Designing a minibinder against a Thermococcus DUF86 protein

The target was a DUF86 domain-containing protein from Thermococcus. Its binding site was a mostly helical surface with a short loop, where hydrophobic side chains lay among charged ones.

Target sequence: MEYEEVLKSVRLIMEGMPASVEEFKSMGLARDGVYKRLEFAIGVVLDGLSELAREHDIIALSYKEIVEGLSEKGVIPESVADKAIFLAQLREVLIYDYDLVNDEMAFRDMDEYLEFIETVLDFLEGSR

Starting binder, 64 residues: MSKKELYEEFSKMSYEEQEEFIRKQGERAFELRVSLILAGKSKFTPKDLLKLLSEIREEAKKEQ

Predicted complex (target, then binder):
């Protein structure tokens, strides 16, 4: 798992976020870049959880199932699992329902998305 | 009802109506809840959602 790539993406997102939602809604392709970096950072973190799951003999077909399995085995705390499952679904929306993403909500909540990413990342670093 | 229509109807709800709607979806409909927050005009933040889901989970344990 490439922890440095997650940190780089978080920095790029922070640098790309404007001061107002009006600016965010008018950014054009730069906004798509923010969403792509978010989707990428989440993917790297989920791949890290997938690696951890394999170490604990969890066989699953989706990131949601991977995270649930880790939580049921007590490998990750419920609070970390809840954040990871939120992130997995957020990534699904960014990939498969991108045209339905509400830019106002993403602007309001971006700091919390990044906090969840860092929480899961910190756990993964601590479990190495 | 289409996903877009569902999100528009969700956006019109008060905070209390949104909470009740989310509670009715059950624990296993998590993907709908996150989609409602991101695509709907949710009065819930991600942290509010996780707190609500934790409360729903604790309530379910008391029934068992």
């Amino acid at each position: 798992m490439e922890y440095e790539e997650v940190l780089k993406s978080v920095r790029l997102i922070m640098e790309g976020m404007p001061a107002s939602v009006e600016e965010f809604k008018s950014m054009g392709l730069a906004r798509d870049g923010v969403y792509k970096r978010l989707e990428f950072a989440i993917g790297v973190v989920l791949d890290g959880l997938s690696e951890l799951a394999r170490e604990h003999d969890i066989i699953a077909l989706s990131y949601k199932e991977i995270v649930e399995g880790l939580s049921e085995k007590g490998v990750i705390p419920e609070s970390v699992a809840d954040k990871a499952i939120f992130l997995a679904q957020l990534r699904e929306v960014l990939i498969y329902d991108y045209d339905l993403v509400n830019d106002e909500m993403a602007f309001r909540d971006m700091d919390e998305y990044l906090e969840f990413i860092e929480t899961v990342l910190d756990f993964l670093e601590g479990s190495r | 009802m289409s996903k877009k229509e569902l999100y528009e109807e969700f956006s019109k709800m008060s905070y209390e109506e949104q909470e009740e709607f989310i509670r009715k979806q059950g624990e296993r409909a998590f993907e709908l809840r996150v989609s409602l927050i991101l695509a709907g005009k949710s009065k819930f933040t991600p942290k509010d959602l996780l707190k609500l889901l934790s409360e729903i989970r604790e309530e379910a344990k008391k029934e068992q």

The binder's third helix lay against target I85, F86, Q89, L90, V93 and L100. A loop led into its fourth helix, which met target F86, Y113 and F116 and acidic residues including E78, D82 and E112. All structures and binding outcomes described here were predicted by computer, and none was measured. Each mutant was made from the best design so far, called the working design, and compared with it.

(1) The first mutation was K to Y at position 47, in the fourth helix. The lysine touched target E112 and F116 and formed a salt bridge with E115. For this mutation, the model expected binding to hold. Tyrosine kept the contact and backbone hydrogen bond with target E112 but lost the others, suggesting that they were dispensable. The starting binder remained the working design.

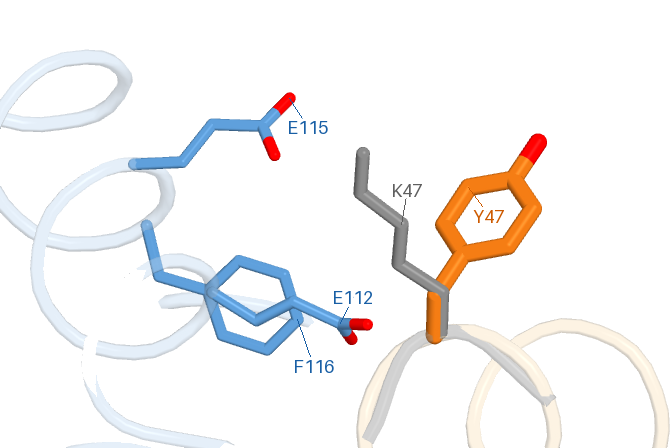
K to Y at position 47, with the old side chain in gray, the new one in orange, and target E112, E115 and F116 in blue. Dashes in these pictures mark polar contacts in a single prediction; a bond that most other predictions lack is treated as absent in the text.

(2) This mutant combined F to W at position 44, in the loop, with P to R at position 46, in the fourth helix. The backbone of F44 hydrogen-bonded to target R108, while P46 nestled among target F86, D109, E112, Y113 and F116. When both went into the binder, predicted affinity fell sharply. The mutant could not be placed reliably on the target and was dropped. Arginine may have been too large for the proline's niche, but the two effects could not be separated.

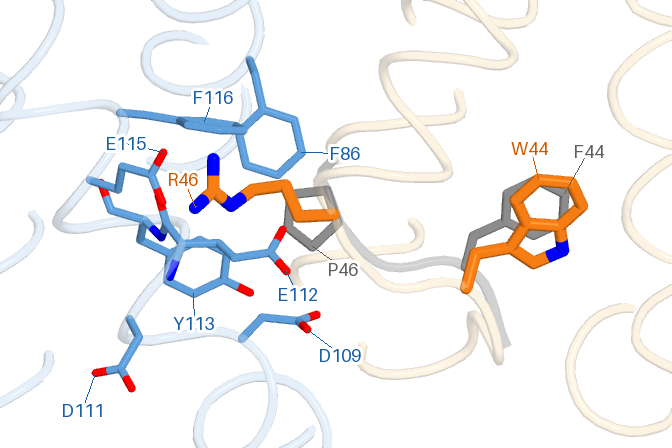
F to W at position 44 and P to R at position 46, laid onto the earlier design's pose, with target F86, D109, D111, E112, Y113, E115 and F116.

(3) L to F at position 50 replaced a fourth-helix leucine that rested against target D82, K83 and F116. The modelled grip on the target loosened. No trustworthy binding arrangement emerged, perhaps because a rigid ring could not fit where the smaller leucine had. Leucine stayed.

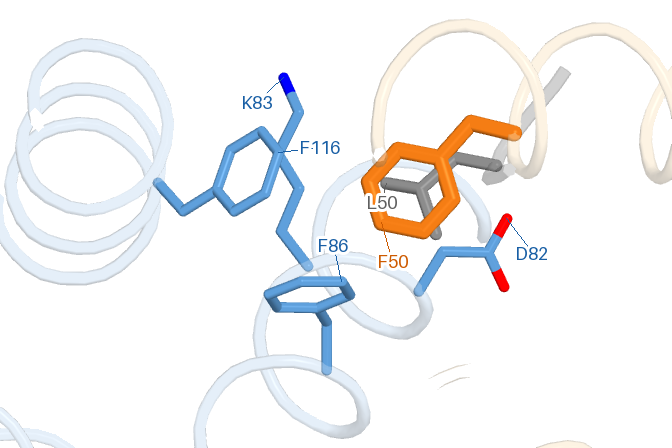
L to F at position 50, beside target D82, K83, F86 and F116.

(4) E to I at position 19 altered a second-helix residue with no lasting target contact. This mutant was predicted to be a stronger binder and became the working design. Isoleucine did not engage the target either, but hydrogen bonds appeared from binder S42 to target R108 and from binder T45 to target E112. The benefit was probably indirect, possibly through the binder's own packing.

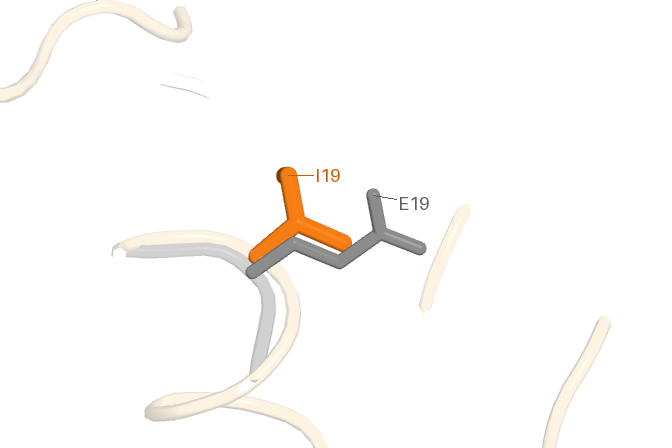
E to I at position 19, with no target residue near enough to draw.

(5) S to T at position 35 added a methyl group to a third-helix serine that, in the working design, only grazed target V93. The model expected binding to stay about the same. Threonine hydrogen-bonded to target Q89 and leaned on V93. Binder Y7 gained contact with target L100 while binder F30 lost target F86, so gains and losses may have cancelled. The working design was unchanged.

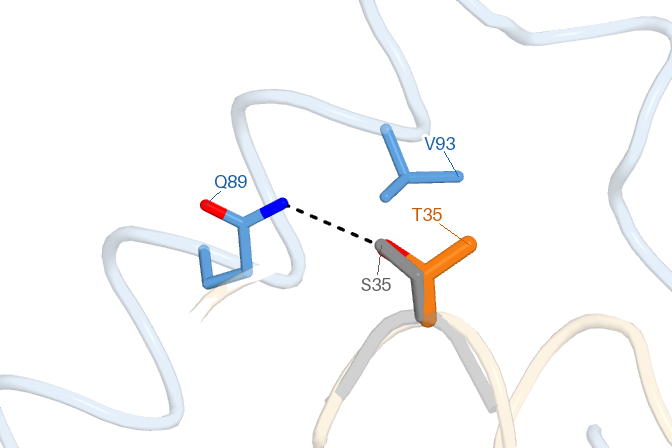
S to T at position 35, with target Q89 and V93.

(6) P to N at position 46 replaced the proline seated against target F86, Y113, F116 and their acidic neighbors. With asparagine in the binder, computed affinity fell steeply, and the model found no dependable placement. Proline was retained. Its compact, nonpolar ring probably suited this aromatic niche better than a polar side chain, which would also fit the mutant containing arginine.

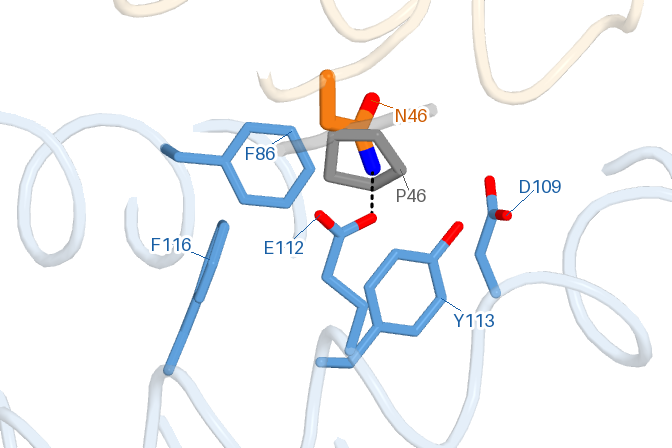
P to N at position 46, among target F86, D109, E112, Y113 and F116.

(7) R to A at position 33 shortened a third-helix side chain that had no consistent contact with the target. The predicted grip tightened, and the mutation was carried forward. Alanine also stayed clear of the target, but binder L38 gained contact with target Y113, while binder S42 and F44 lost their hydrogen bonds to target R108. Alanine favors helices and may have steadied this one, though the contacts gave no clear explanation.

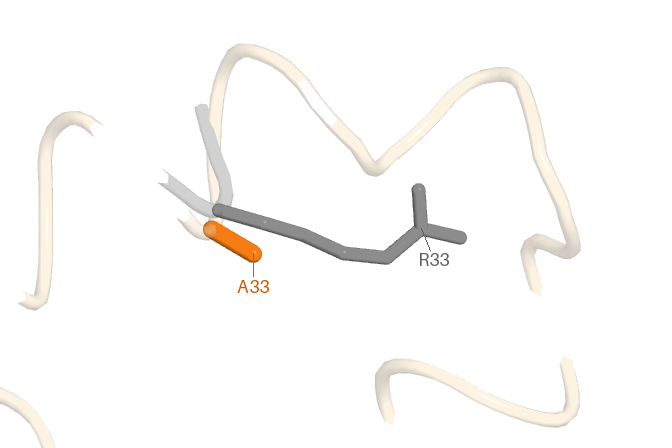
R to A at position 33, with no target residue within drawing range.

(8) R to E at position 28 reversed a charge in the third helix, at a residue with no regular target partner. In predicted binding, the mutant was much like the working design, and it was not adopted. Glutamate found no partner either, and binder L49 lost contact with target F86. The charge here apparently mattered little.

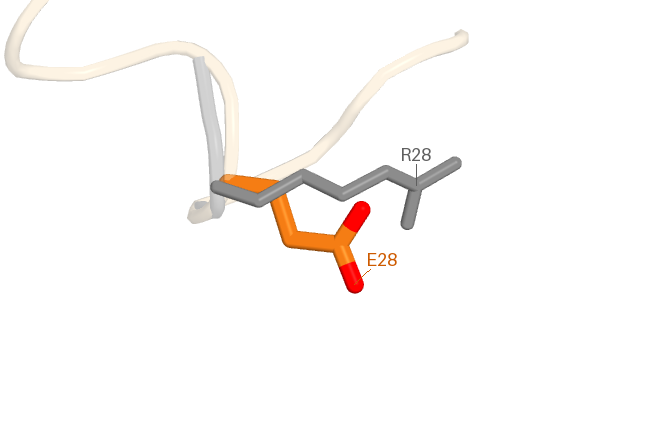
R to E at position 28, with no target residue close enough to show.

(9) A to S at position 39 added a hydroxyl to a third-helix alanine that brushed target L100 and N102. For this mutation, the model expected binding to fall. Serine sat against target L100, and binder L49 lost target F86. A hydroxyl beside leucine may have given up water without gaining a hydrogen bond in return. Alanine stayed.

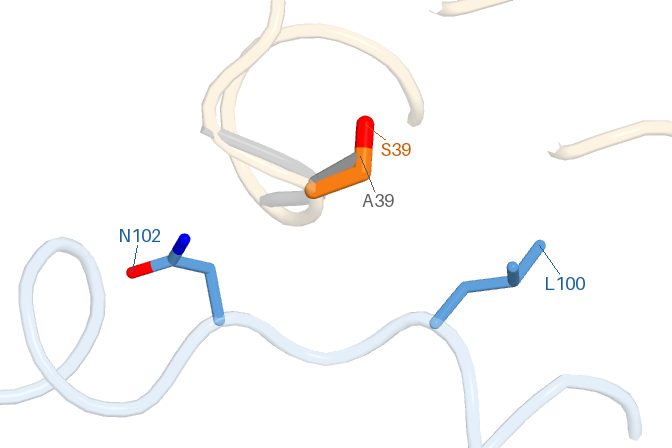
A to S at position 39, near target L100 and N102.

(10) A to I at position 29 enlarged a third-helix residue that lacked any stable target contact. When isoleucine went in, predicted affinity held. It remained off the interface, which probably explained the tolerance. Elsewhere, binder E31 reached target K64 and binder L49 left target F86. The mutation was not kept.

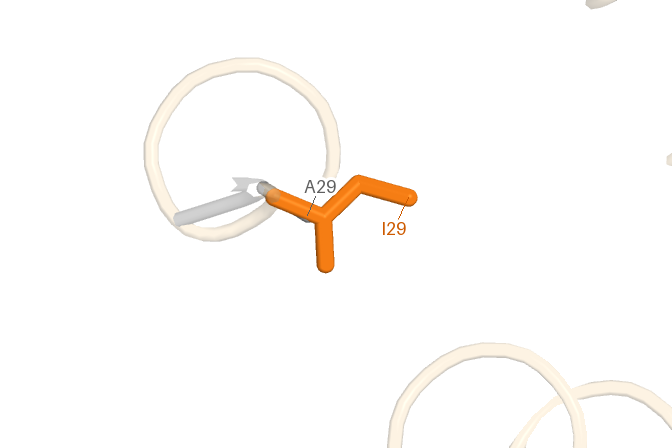
A to I at position 29, with no target residue near enough to appear.

(11) This mutant paired E to I at position 31 with S to T at position 35, both in the third helix. The glutamate lay against target Q89, and the serine now hydrogen-bonded to that same residue. The modelled grip tightened, and both mutations entered the working design. I31 touched target K64 and Q89, while T35 preserved the hydrogen bond. Binder F30 traded target F86 for D82, binder L49 lost target F86, and binder K3 lost its salt bridge to target D97. Isoleucine may have suited the carbon stems of lysine and glutamine. Threonine alone had been neutral in an earlier design, but isoleucine was never tried alone, so the credit belonged to the pair.

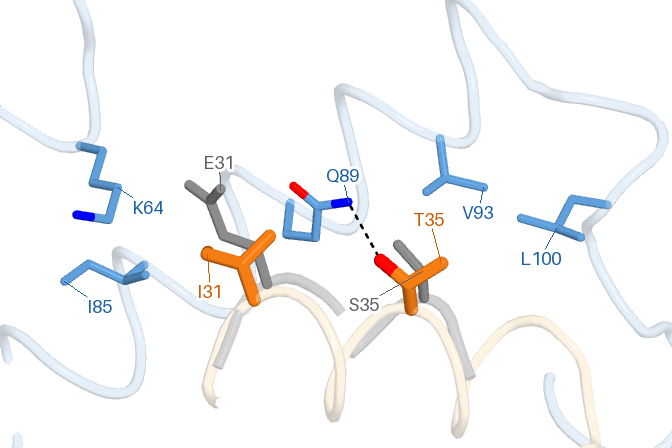
E to I at position 31 and S to T at position 35, with target K64, I85, Q89, V93 and L100.

(12) G to L at position 40 replaced a loop glycine in faint contact with target N102 and M105. The mutant was computed to be a far weaker binder and was discarded. Leucine touched the same residues just as lightly. Binder L38 exchanged target Y113 for V101, binder F30 lost target D82, and the loop regained backbone hydrogen bonds to target R108. Glycine may have allowed a turn that leucine could not comfortably adopt.

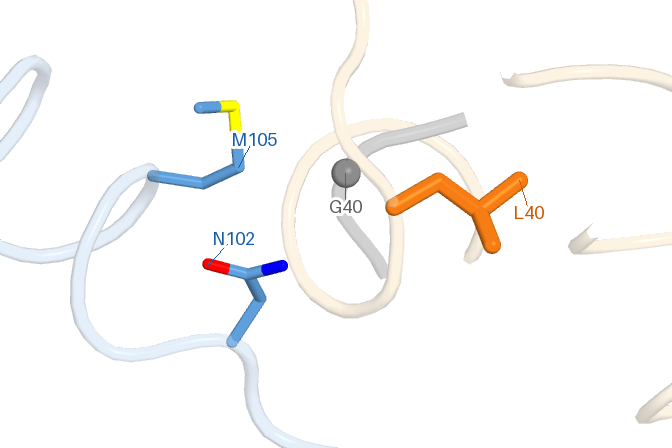
G to L at position 40, beside target N102 and M105.

(13) A to S at position 39 was tried in the updated working design, where alanine rested on target L100. The model expected binding to fall, so alanine was retained. Serine kept that contact and nothing shifted elsewhere, strengthening the inference that polarity itself was unwelcome here.

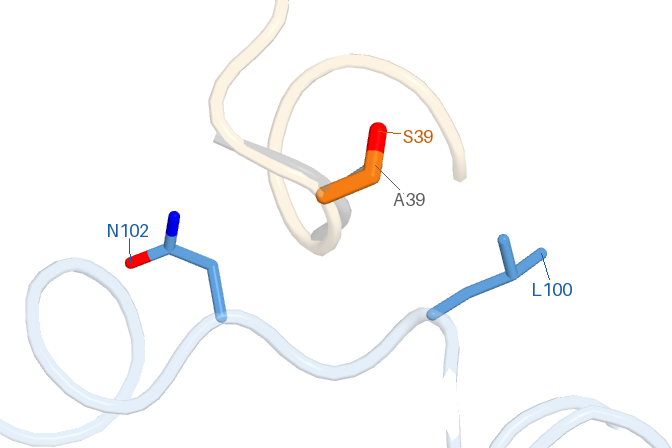
A to S at position 39, shown with target L100 and N102.

(14) R to M at position 57 replaced a fourth-helix arginine that formed salt bridges with target E78 and D82. When methionine went into the binder, predicted affinity dropped greatly. It made no lasting target contact, and binder L38 lost target Y113. Binder K3 regained target D97 and L100, and binder F30 regained target F86, without making up the loss. The acidic patch probably needed a positive partner, and arginine stayed.

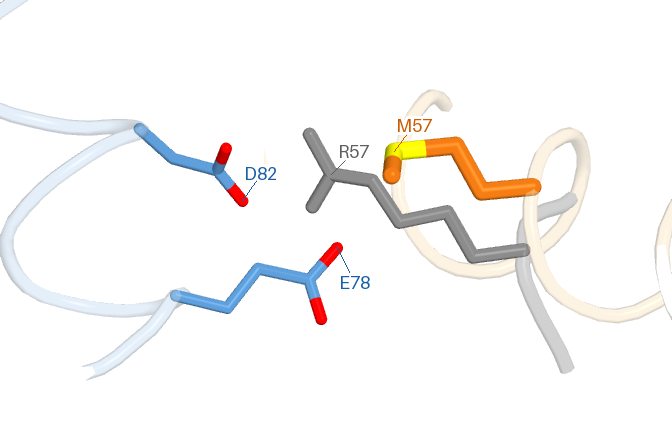
R to M at position 57, with target E78 and D82.

(15) I to V at position 37 trimmed a third-helix residue that skimmed target F86, M105, R108 and D109. The computed grip loosened drastically, and the mutant was set aside. Valine no longer reached target F86, and binder F30 lost target D82, although binder F44 and P46 gained contacts with target R108 and Y113, respectively. These shifts did not explain so large an effect. Isoleucine may have filled space that supported the interface.

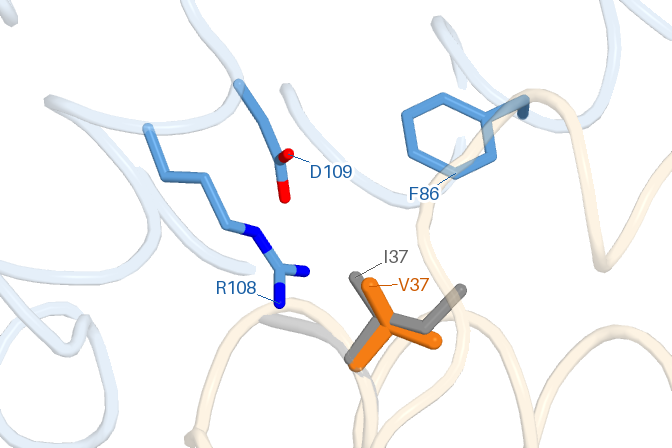
I to V at position 37, near target F86, R108 and D109.

(16) S to A at position 42 removed the hydroxyl of a loop serine that by then had no persistent target contact. The mutant was a stronger binder in the prediction and became the working design. Alanine made only glancing contact with target R108. Shedding a polar group with no target partner may have helped, but the contacts left the cause uncertain.

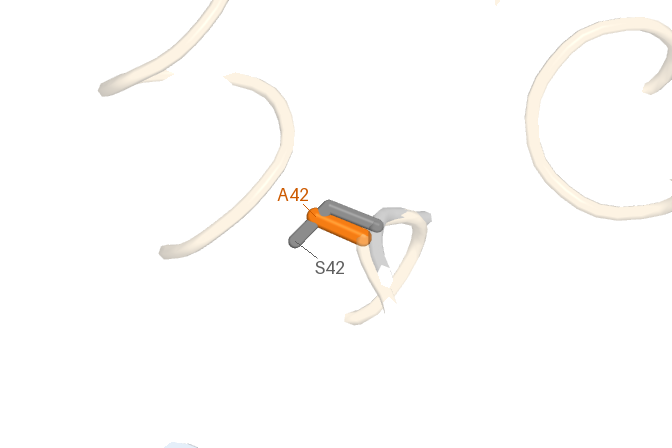
S to A at position 42, with no target residue close enough to draw.

(17) L to Y at position 38 replaced a third-helix leucine tucked against target L90, V93 and Y113, its backbone hydrogen-bonded to that of target N102. The model expected binding to fall steeply. Tyrosine kept all those contacts, so the partners alone did not explain the result. Its larger ring and hydroxyl probably fitted the hydrophobic pocket poorly. Leucine was kept.

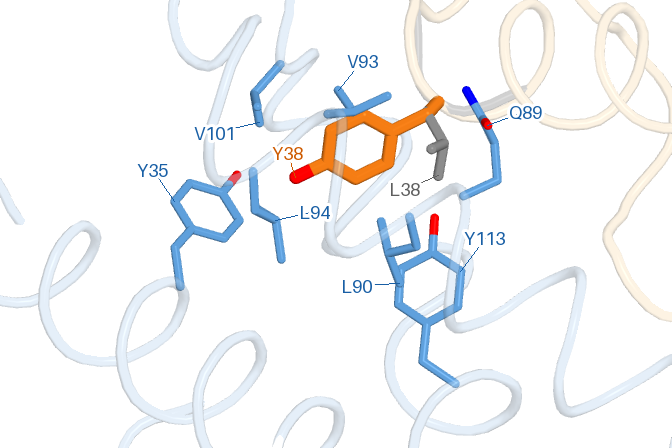
L to Y at position 38, among target Y35, Q89, L90, V93, L94, V101 and Y113.

(18) F to Y at position 30 added a hydroxyl to a third-helix ring lying against target D82 and I85. With tyrosine in the binder, predicted affinity fell. Y30 hydrogen-bonded to the backbone of target D82 and touched I85 and F86. However, binder K47 lost its hydrogen bond to target E112 and its contact with F116, and binder L53 left target D82. The new bond may have come at the cost of unseating the fourth helix. Phenylalanine stayed.

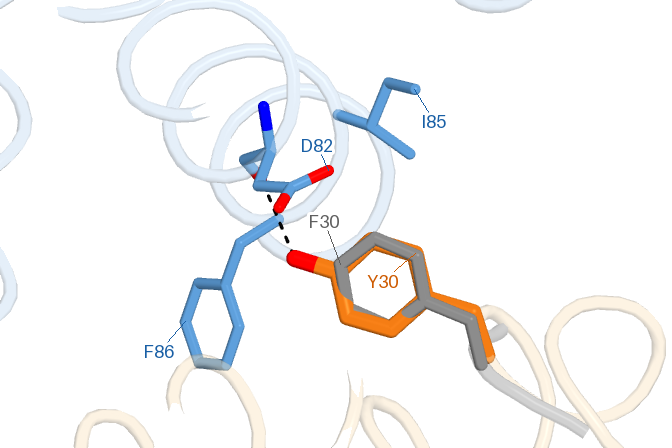
F to Y at position 30, with target D82, I85 and F86.

The best design overall was mutant 16. It carried E to I at position 19, E to I at position 31, R to A at position 33, S to T at position 35, and S to A at position 42. It was predicted to bind far better than the starting binder, and its interface was modelled with confidence.

Final binder: MSKKELYEEFSKMSYEEQIEFIRKQGERAFILAVTLILAGKAKFTPKDLLKLLSEIREEAKKEQ

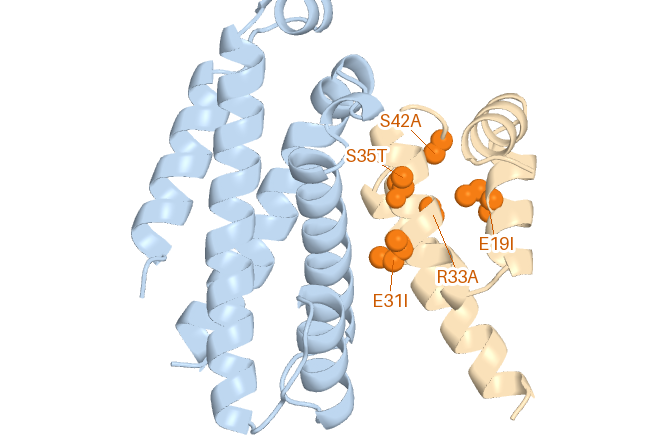
The whole final complex, with the target in pale blue, the binder in pale orange, and side chains that differ from the start as orange spheres.

The predictions favored a binder that met this target's hydrophobic patches with closely sized nonpolar side chains: L38 against target L90, V93 and Y113, P46 among target F86, Y113 and F116, and L50 beside target F116. They also favored a positive R57 facing target E78 and D82, phenylalanine at position 30, and the pair I31 and T35 around target Q89. Even lightly contacting binder residues mattered, with isoleucine preferred at position 37, glycine at 40, and alanine at 39 and 42. Away from the interface, I19 and A33 helped, while positions 28 and 29 tolerated the mutations tried, as did position 47 within it. The predictions argued against aromatic bulk at binder positions 38 and 50, added polarity at 30, 39 and 46, a shorter side chain at 37, a bulky one at 40, and loss of the charge at 57.